Designing a minibinder against a Bosea response regulator domain

A methionine on a target helix, with an alanine and an isoleucine a turn away and acidic residues around it, gives this site its character. The target is a response regulatory domain-containing protein from an unclassified Bosea, possibly just one domain of it.

Target sequence: MDGPTGGPRVLILEDEAIIAMDVEGILTDAGFDVMATVASCAAAMDWLVADRVDVALLDLDLLDGSSDLVARRLNDLGIPFVVFSGSSQKNETIHPVFLTGGWLEKPSPAERIVAAVRQAVLPEPVA

The starting binder is a 63-residue helical miniprotein: SSSDERRFDRFVSQLPGRVVRKLKRMGKAGRIAPEARERLVRTFEPDDAEEFLDFMLRKLAAQ

In silico complex, binder last:
């Protein structure tokens, strides 16, 4: 049985099961290869030791706290990310590392989720 | 029970269709990764979360 393969590989960091399942389906239907969905920073860090993805979609807070260290790790690895959060990007208390990625507010329609993740994966236009 | 049936109807009617389909596949497979199960259990009230999850998955698998 052949499924979608060869699409960009995605890591999802989300601790709410229904949201995680919804986003997995949205991205899978759009041709992404969802490699894993993790609910904690520790699990994300462990996963990133063992494997690679092309893009991550991450919530600001996970079961074990803020995901800022994961965002920093993603930057160190050269992996783009999109924050998917119930908080506005305009919130002054947002850790600065999160501003280095794309931003998407919950809830979002499927097409906006796909567009944000796809934009994050695309290389910048070359002069 | 009829209480479980009403709880099922309320919960499932609020889910996106893709989530319902995934839950059906999980129920039909008969095994769920422990991490995925733990995430789902946290969604429900603690008193009977595991029992309701099992009920819901069996009912969805039977559809």
């Amino acid at each position: 049985m052949d499924g979608p393969t060869g699409g960009p590989r995605v890591l999802i960091l989300e601790d709410e099961a229904i949201i995680a399942m919804d986003v997995e389906g949205i991205l899978t239907d759009a041709g992404f290869d969802v490699m894993a969905t993790v609910a904690s920073c520790a699990a994300a860090m462990d996963w990133l030791v063992a494997d690679r993805v092309d893009v991550a979609l991450l919530d600001l807070d996970l079961l074990d706290g803020s995901s800022d260290l994961v965002a920093r790790r993603l930057n160190d690895l050269g992996i783009p990310f999109v924050v998917f959060s119930g908080s506005s990007q305009k919130n002054e208390t947002i850790h600065p590392v999160f501003l280095t990625g794309g931003w998407l507010e919950k809830p979002s329609p499927a097409e906006r989720i796909v567009a944000a993740v796809r934009q994050a994966v695309l290389p910048e236009p070359v002069a | 029970s009829s209480s479980d049936e009403r709880r099922f109807d309320r919960f499932v009617s609020q889910l996106p269709g893709r989530v319902v389909r995934k839950l059906k596949r999980m129920g039909k497979a008969g095994r769920i990764a422990p991490e995925a199960r733990e995430r789902l259990v946290r969604t429900f009230e603690p008193d009977d979360a595991e029992e309701f999850l099992d009920f819901m998955l069996r009912k969805l698998a039977a559809q």

All structures and outcomes here are computed predictions, not measurements of binding. Each round is compared with the parent sequence, the best design up to that point. Mutations always refer to the binder.

Round 1 combines L23I and R39Y. L23, in helix 2, rests against target M21, while R39, in helix 3, lies against target D15 and A17. The pair is predicted to weaken binding severely, and no reliable pose emerges. A branched isoleucine or a bulky ring may fit poorly, but their effects cannot be separated.

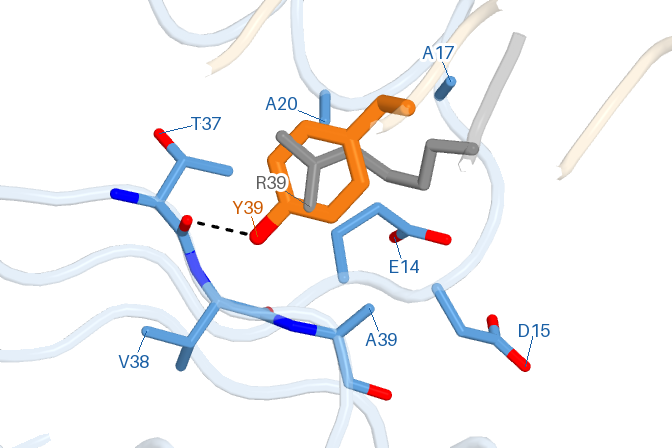
R39Y beside target D15 and A17, with the old side chain gray, the new one orange and target residues blue. These views use one predicted model apiece and draw its polar contacts as dashes; the text goes by what most predictions agree on, which may be fewer bonds.

Round 2 pairs D4F, at a helix 1 position with no steady target contact, with R39A, replacing the arginine against target D15 and A17. This design ranks better and becomes the parent sequence. F4 makes no steady contact either, and binder A39 touches only target A17. A methyl group may sit more comfortably there than a long arginine, though neither mutation is tested alone.

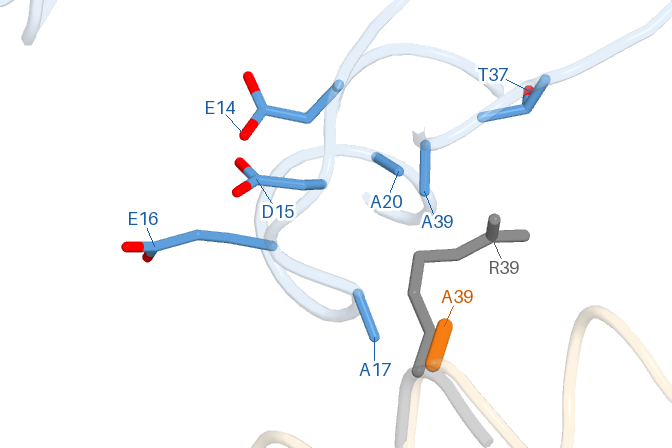
R39A with target D15, E16 and A17.

Round 3 introduces L23Q and L40Q. Both leucines touch target M21 in the current parent sequence, and L40, in helix 3, also meets target A17. The modelled interface deteriorates sharply, leaving no trustworthy pose. Polar amides are probably poor substitutes for leucines covering a nonpolar patch.

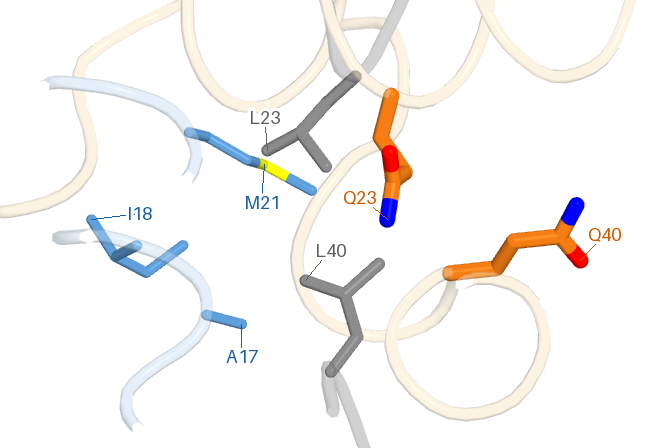
L40Q and L23Q laid onto the earlier design's pose, near target A17, I18 and M21.

In round 4, R42H and T43W alter neighbours in helix 3. R42 lies against target L63, and T43 only grazes target A17 and I18. The variant underperforms badly in silico and cannot be placed with confidence. Histidine may lack arginine's reach, or tryptophan may crowd the target helix.

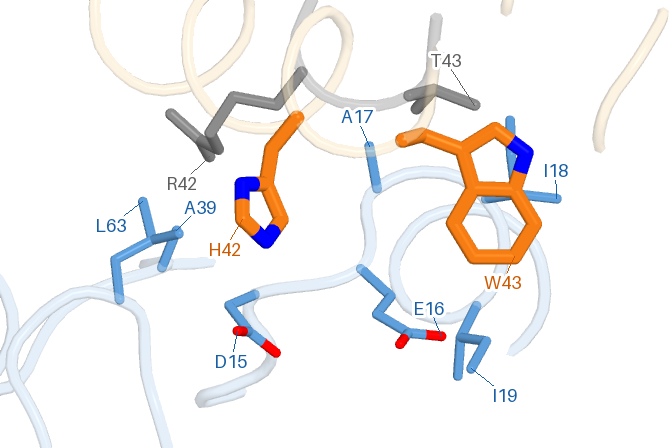
T43W and R42H with target D15, A17, I18 and L63.

Round 5 tries F11L and L23N. F11, in helix 1, leans on target I18, and L23 on target M21. These mutations are expected to hurt greatly, and the binder's position becomes uncertain. Both shrink a hydrophobic side chain and asparagine adds polarity, plausibly leaving the two target residues poorly covered.

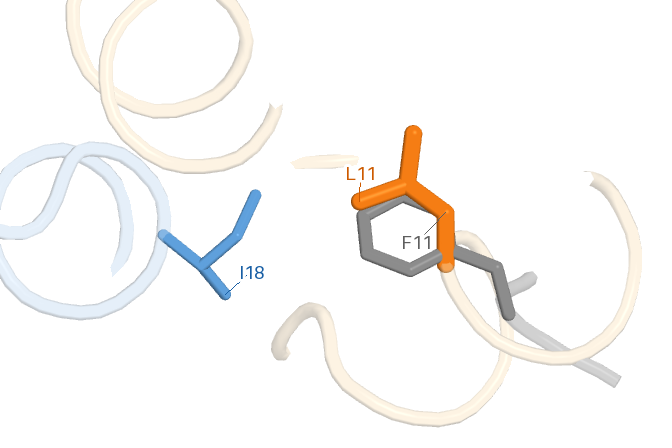
F11L laid onto the earlier design's pose, beside target I18.

K22Y and L23W make up round 6. Both original helix 2 residues contact target M21, and K22 also forms a salt bridge with target E24. The result ranks far worse, without a dependable pose. Tyrosine cannot supply the positive charge, and two adjacent aromatic side chains may be too much bulk.

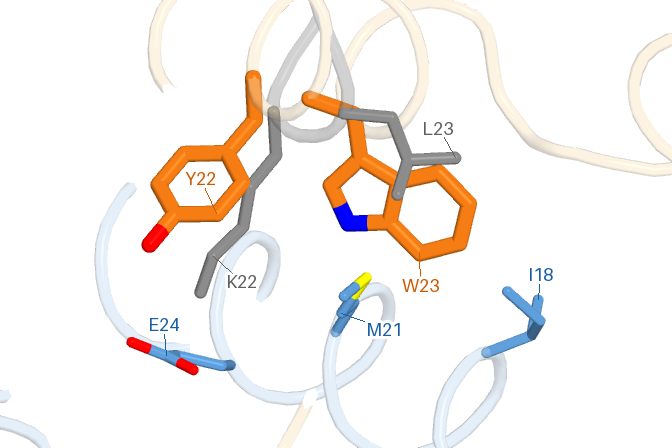
K22Y and L23W laid onto the earlier design's pose, near target I18, M21 and E24.

Round 7 brings R18I and R42V. R18, in helix 2, lies along target D22, G25 and I26 and forms a salt bridge with D22; R42 meets target L63. Predicted binding weakens greatly, and no convincing pose is found. Short, branched hydrocarbons offer neither arginine's length nor its charge, and both may matter beside this acidic surface.

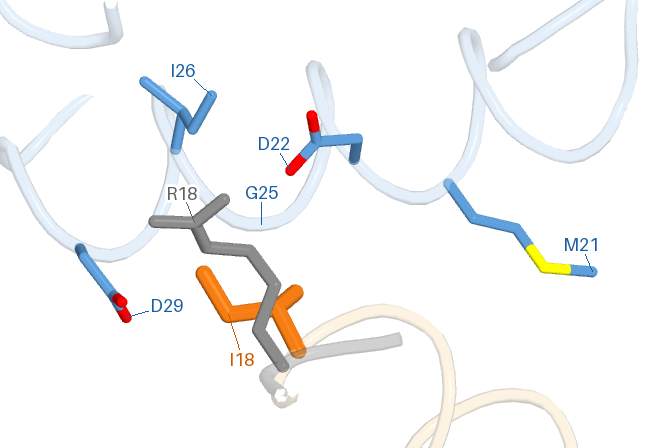
R18I with target D22, G25 and I26.

Round 8 takes the same arginines, against target D22 and L63 respectively, through R18N and R42K. The design falls far behind the parent sequence in silico, with its placement unresolved. Keeping a positive charge at 42 is not enough in this pairing. Asparagine, like isoleucine, cannot form the salt bridge at 18, which may explain both results.

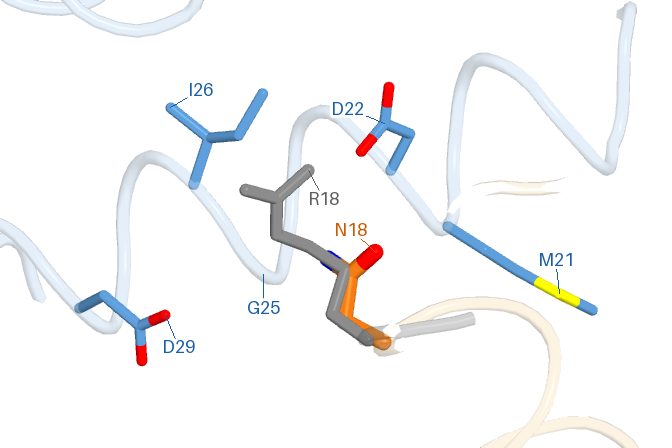
R18N with target D22, G25 and I26.

Round 9 combines A39K and R42V, changing the binder's contacts with target A17 and L63 respectively. It ranks much worse and yields no reliable pose. Lysine puts a long side chain back at 39, but R42V also appears in round 7 and could account for the loss itself.

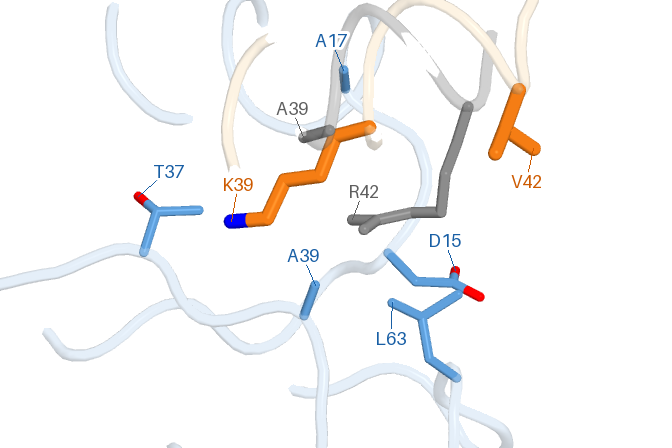
A39K and R42V with target D15, A17 and L63.

In round 10, R42E replaces the arginine against target L63, and A62S changes a helix 4 residue with no steady target contact. The modelled interface deteriorates markedly. Neither new residue holds a contact, although binder E35 now touches target A39 and hydrogen bonds to its backbone. That gain does not compensate, perhaps because E42 gives up the L63 contact and brings negative charge near target D15.

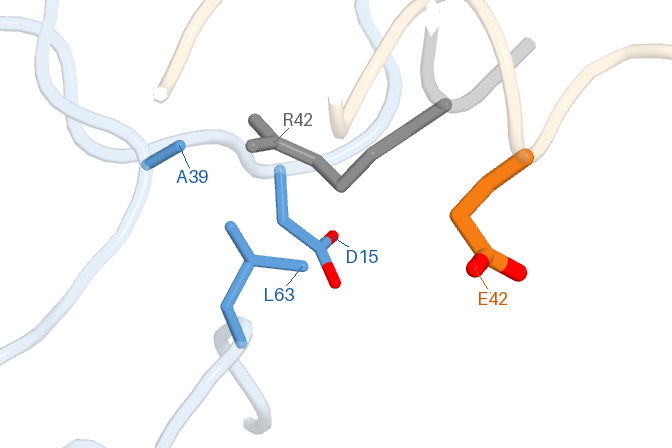
R42E with target D15, A39 and L63.

Round 11 tests L15F and K22E. L15, in the loop before helix 2, touches target I18, while K22 lies on target M21 and pairs with E24. A large loss of binding is predicted, with no settled pose. Glutamate would likely repel target E24, and the larger ring at 15 may add strain.

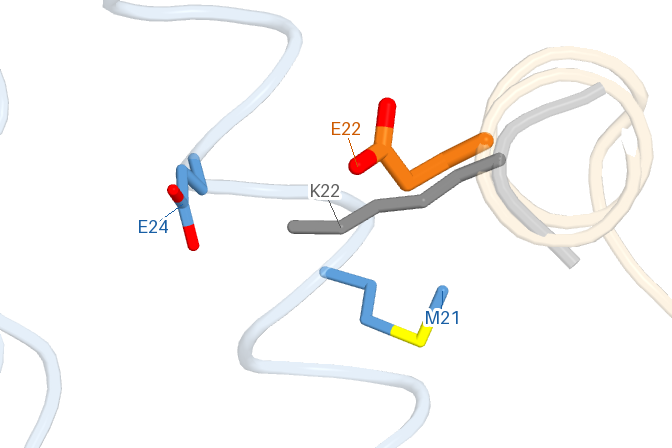
K22E with target M21 and E24.

Round 12 joins K22Y and R42V, replacing the binder's partners for target M21 and E24 and for target L63. This combination underperforms heavily in silico, and its pose is uncertain. It removes two positive charges facing an acidic site, a plausible cause, though neither mutation is isolated.

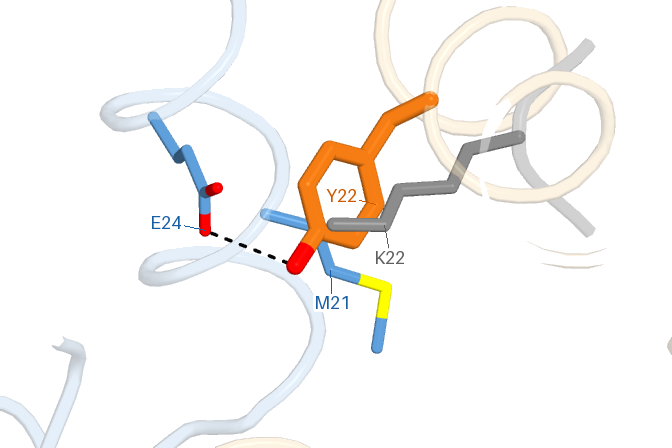
K22Y with target M21 and E24.

Round 13 makes F11K and A39D, where the original residues touch target I18 and A17 respectively. The pair is expected to hurt substantially. K11 has no steady contact, and D39 only brushes target A17 and target A39. Charged groups seem ill suited to replacing these nonpolar contacts.

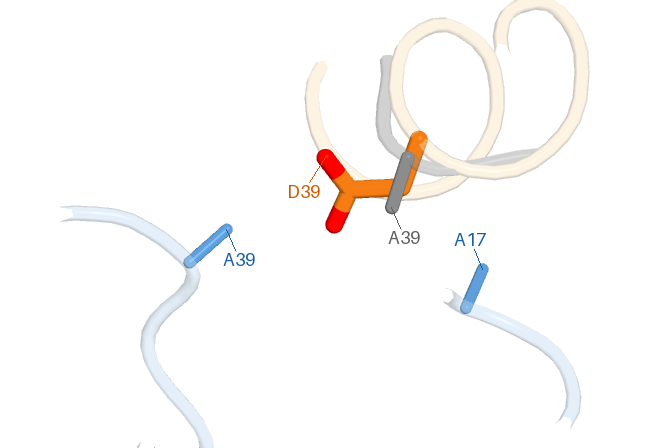
Binder A39D with target A17 and target A39.

Round 14 applies L40H and T43A. L40 sits against target A17 and M21, and T43 lightly touches target A17 and I18. The variant ranks far below the parent sequence and has no credible pose. As with glutamine earlier, a more polar residue at 40 may spoil hydrophobic packing, though trimming T43 could contribute.

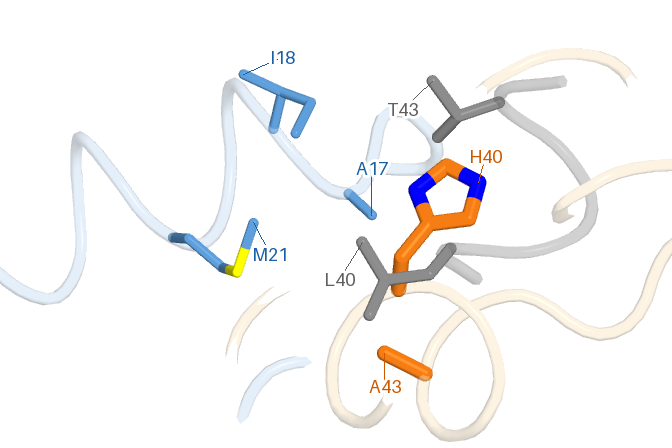
L40H and T43A with target A17, I18 and M21.

Round 15 introduces A36R in helix 3 and E45P in the following loop; neither original residue has a steady target contact. The modelled interface improves, and this becomes the parent sequence. R36 lies against target M21 and forms a salt bridge with target E24, while L40 loses its M21 contact and P45 makes no steady contact. Arginine's nonpolar stem and charged tip seem well matched to this spot, although proline might also help by stiffening the loop.

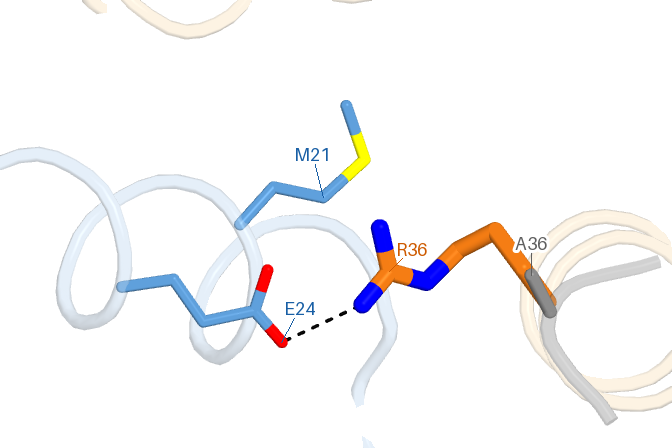
A36R with target M21 and E24.

Round 16 changes two loop residues with L15M and P16N. L15 contacts target I18, and P16 contacts target D22. The mutations are predicted to weaken binding drastically, and no dependable pose remains. More flexible residues may loosen the approach to helix 2, but there are no new contacts to confirm this.

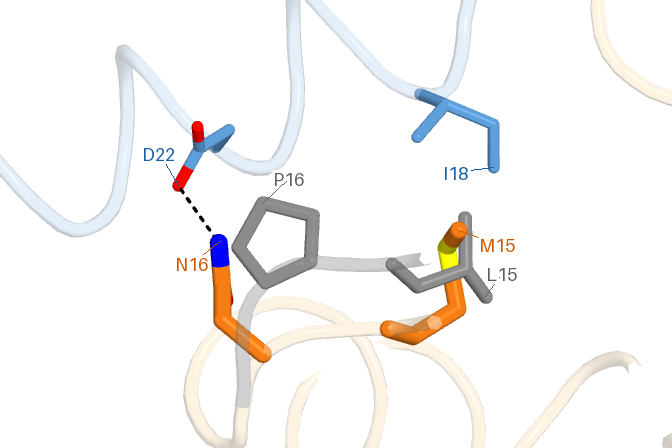
L15M and P16N with target I18 and D22.

The best design is the one from round 15, carrying D4F, A36R, R39A and E45P: SSSFERRFDRFVSQLPGRVVRKLKRMGKAGRIAPERREALVRTFPPDDAEEFLDFMLRKLAAQ

It ranks far better than the start, and its interface is predicted with confidence. In this model binder M26 also touches target M21, and R42 hydrogen bonds to the backbone of target D15.

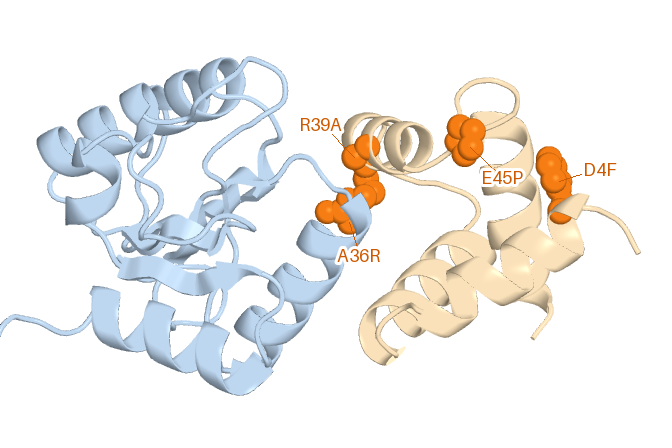
The final complex, with the target pale blue, the binder pale orange and side chains that differ from the start as orange spheres.

The predictions favor a binder that covers the target's A17, I18 and M21 with well-fitted nonpolar side chains: F11 and L15 on I18, V19 across I18 and M21, L23 and M26 on M21, and a small A39 beside L40 on A17. Around that patch they favor long, positive side chains, with R18 pairing with target D22, K22 and R36 with target E24, and R42 reaching target L63 and the D15 backbone. Binder P16 sits against target D22 in the favored design. Since every mutation comes paired with another, individual preferences remain inferences, but the models argue against polar replacements in the hydrophobic patch, extra bulk at its tight positions, and shortening or reversing the positive residues around its edge.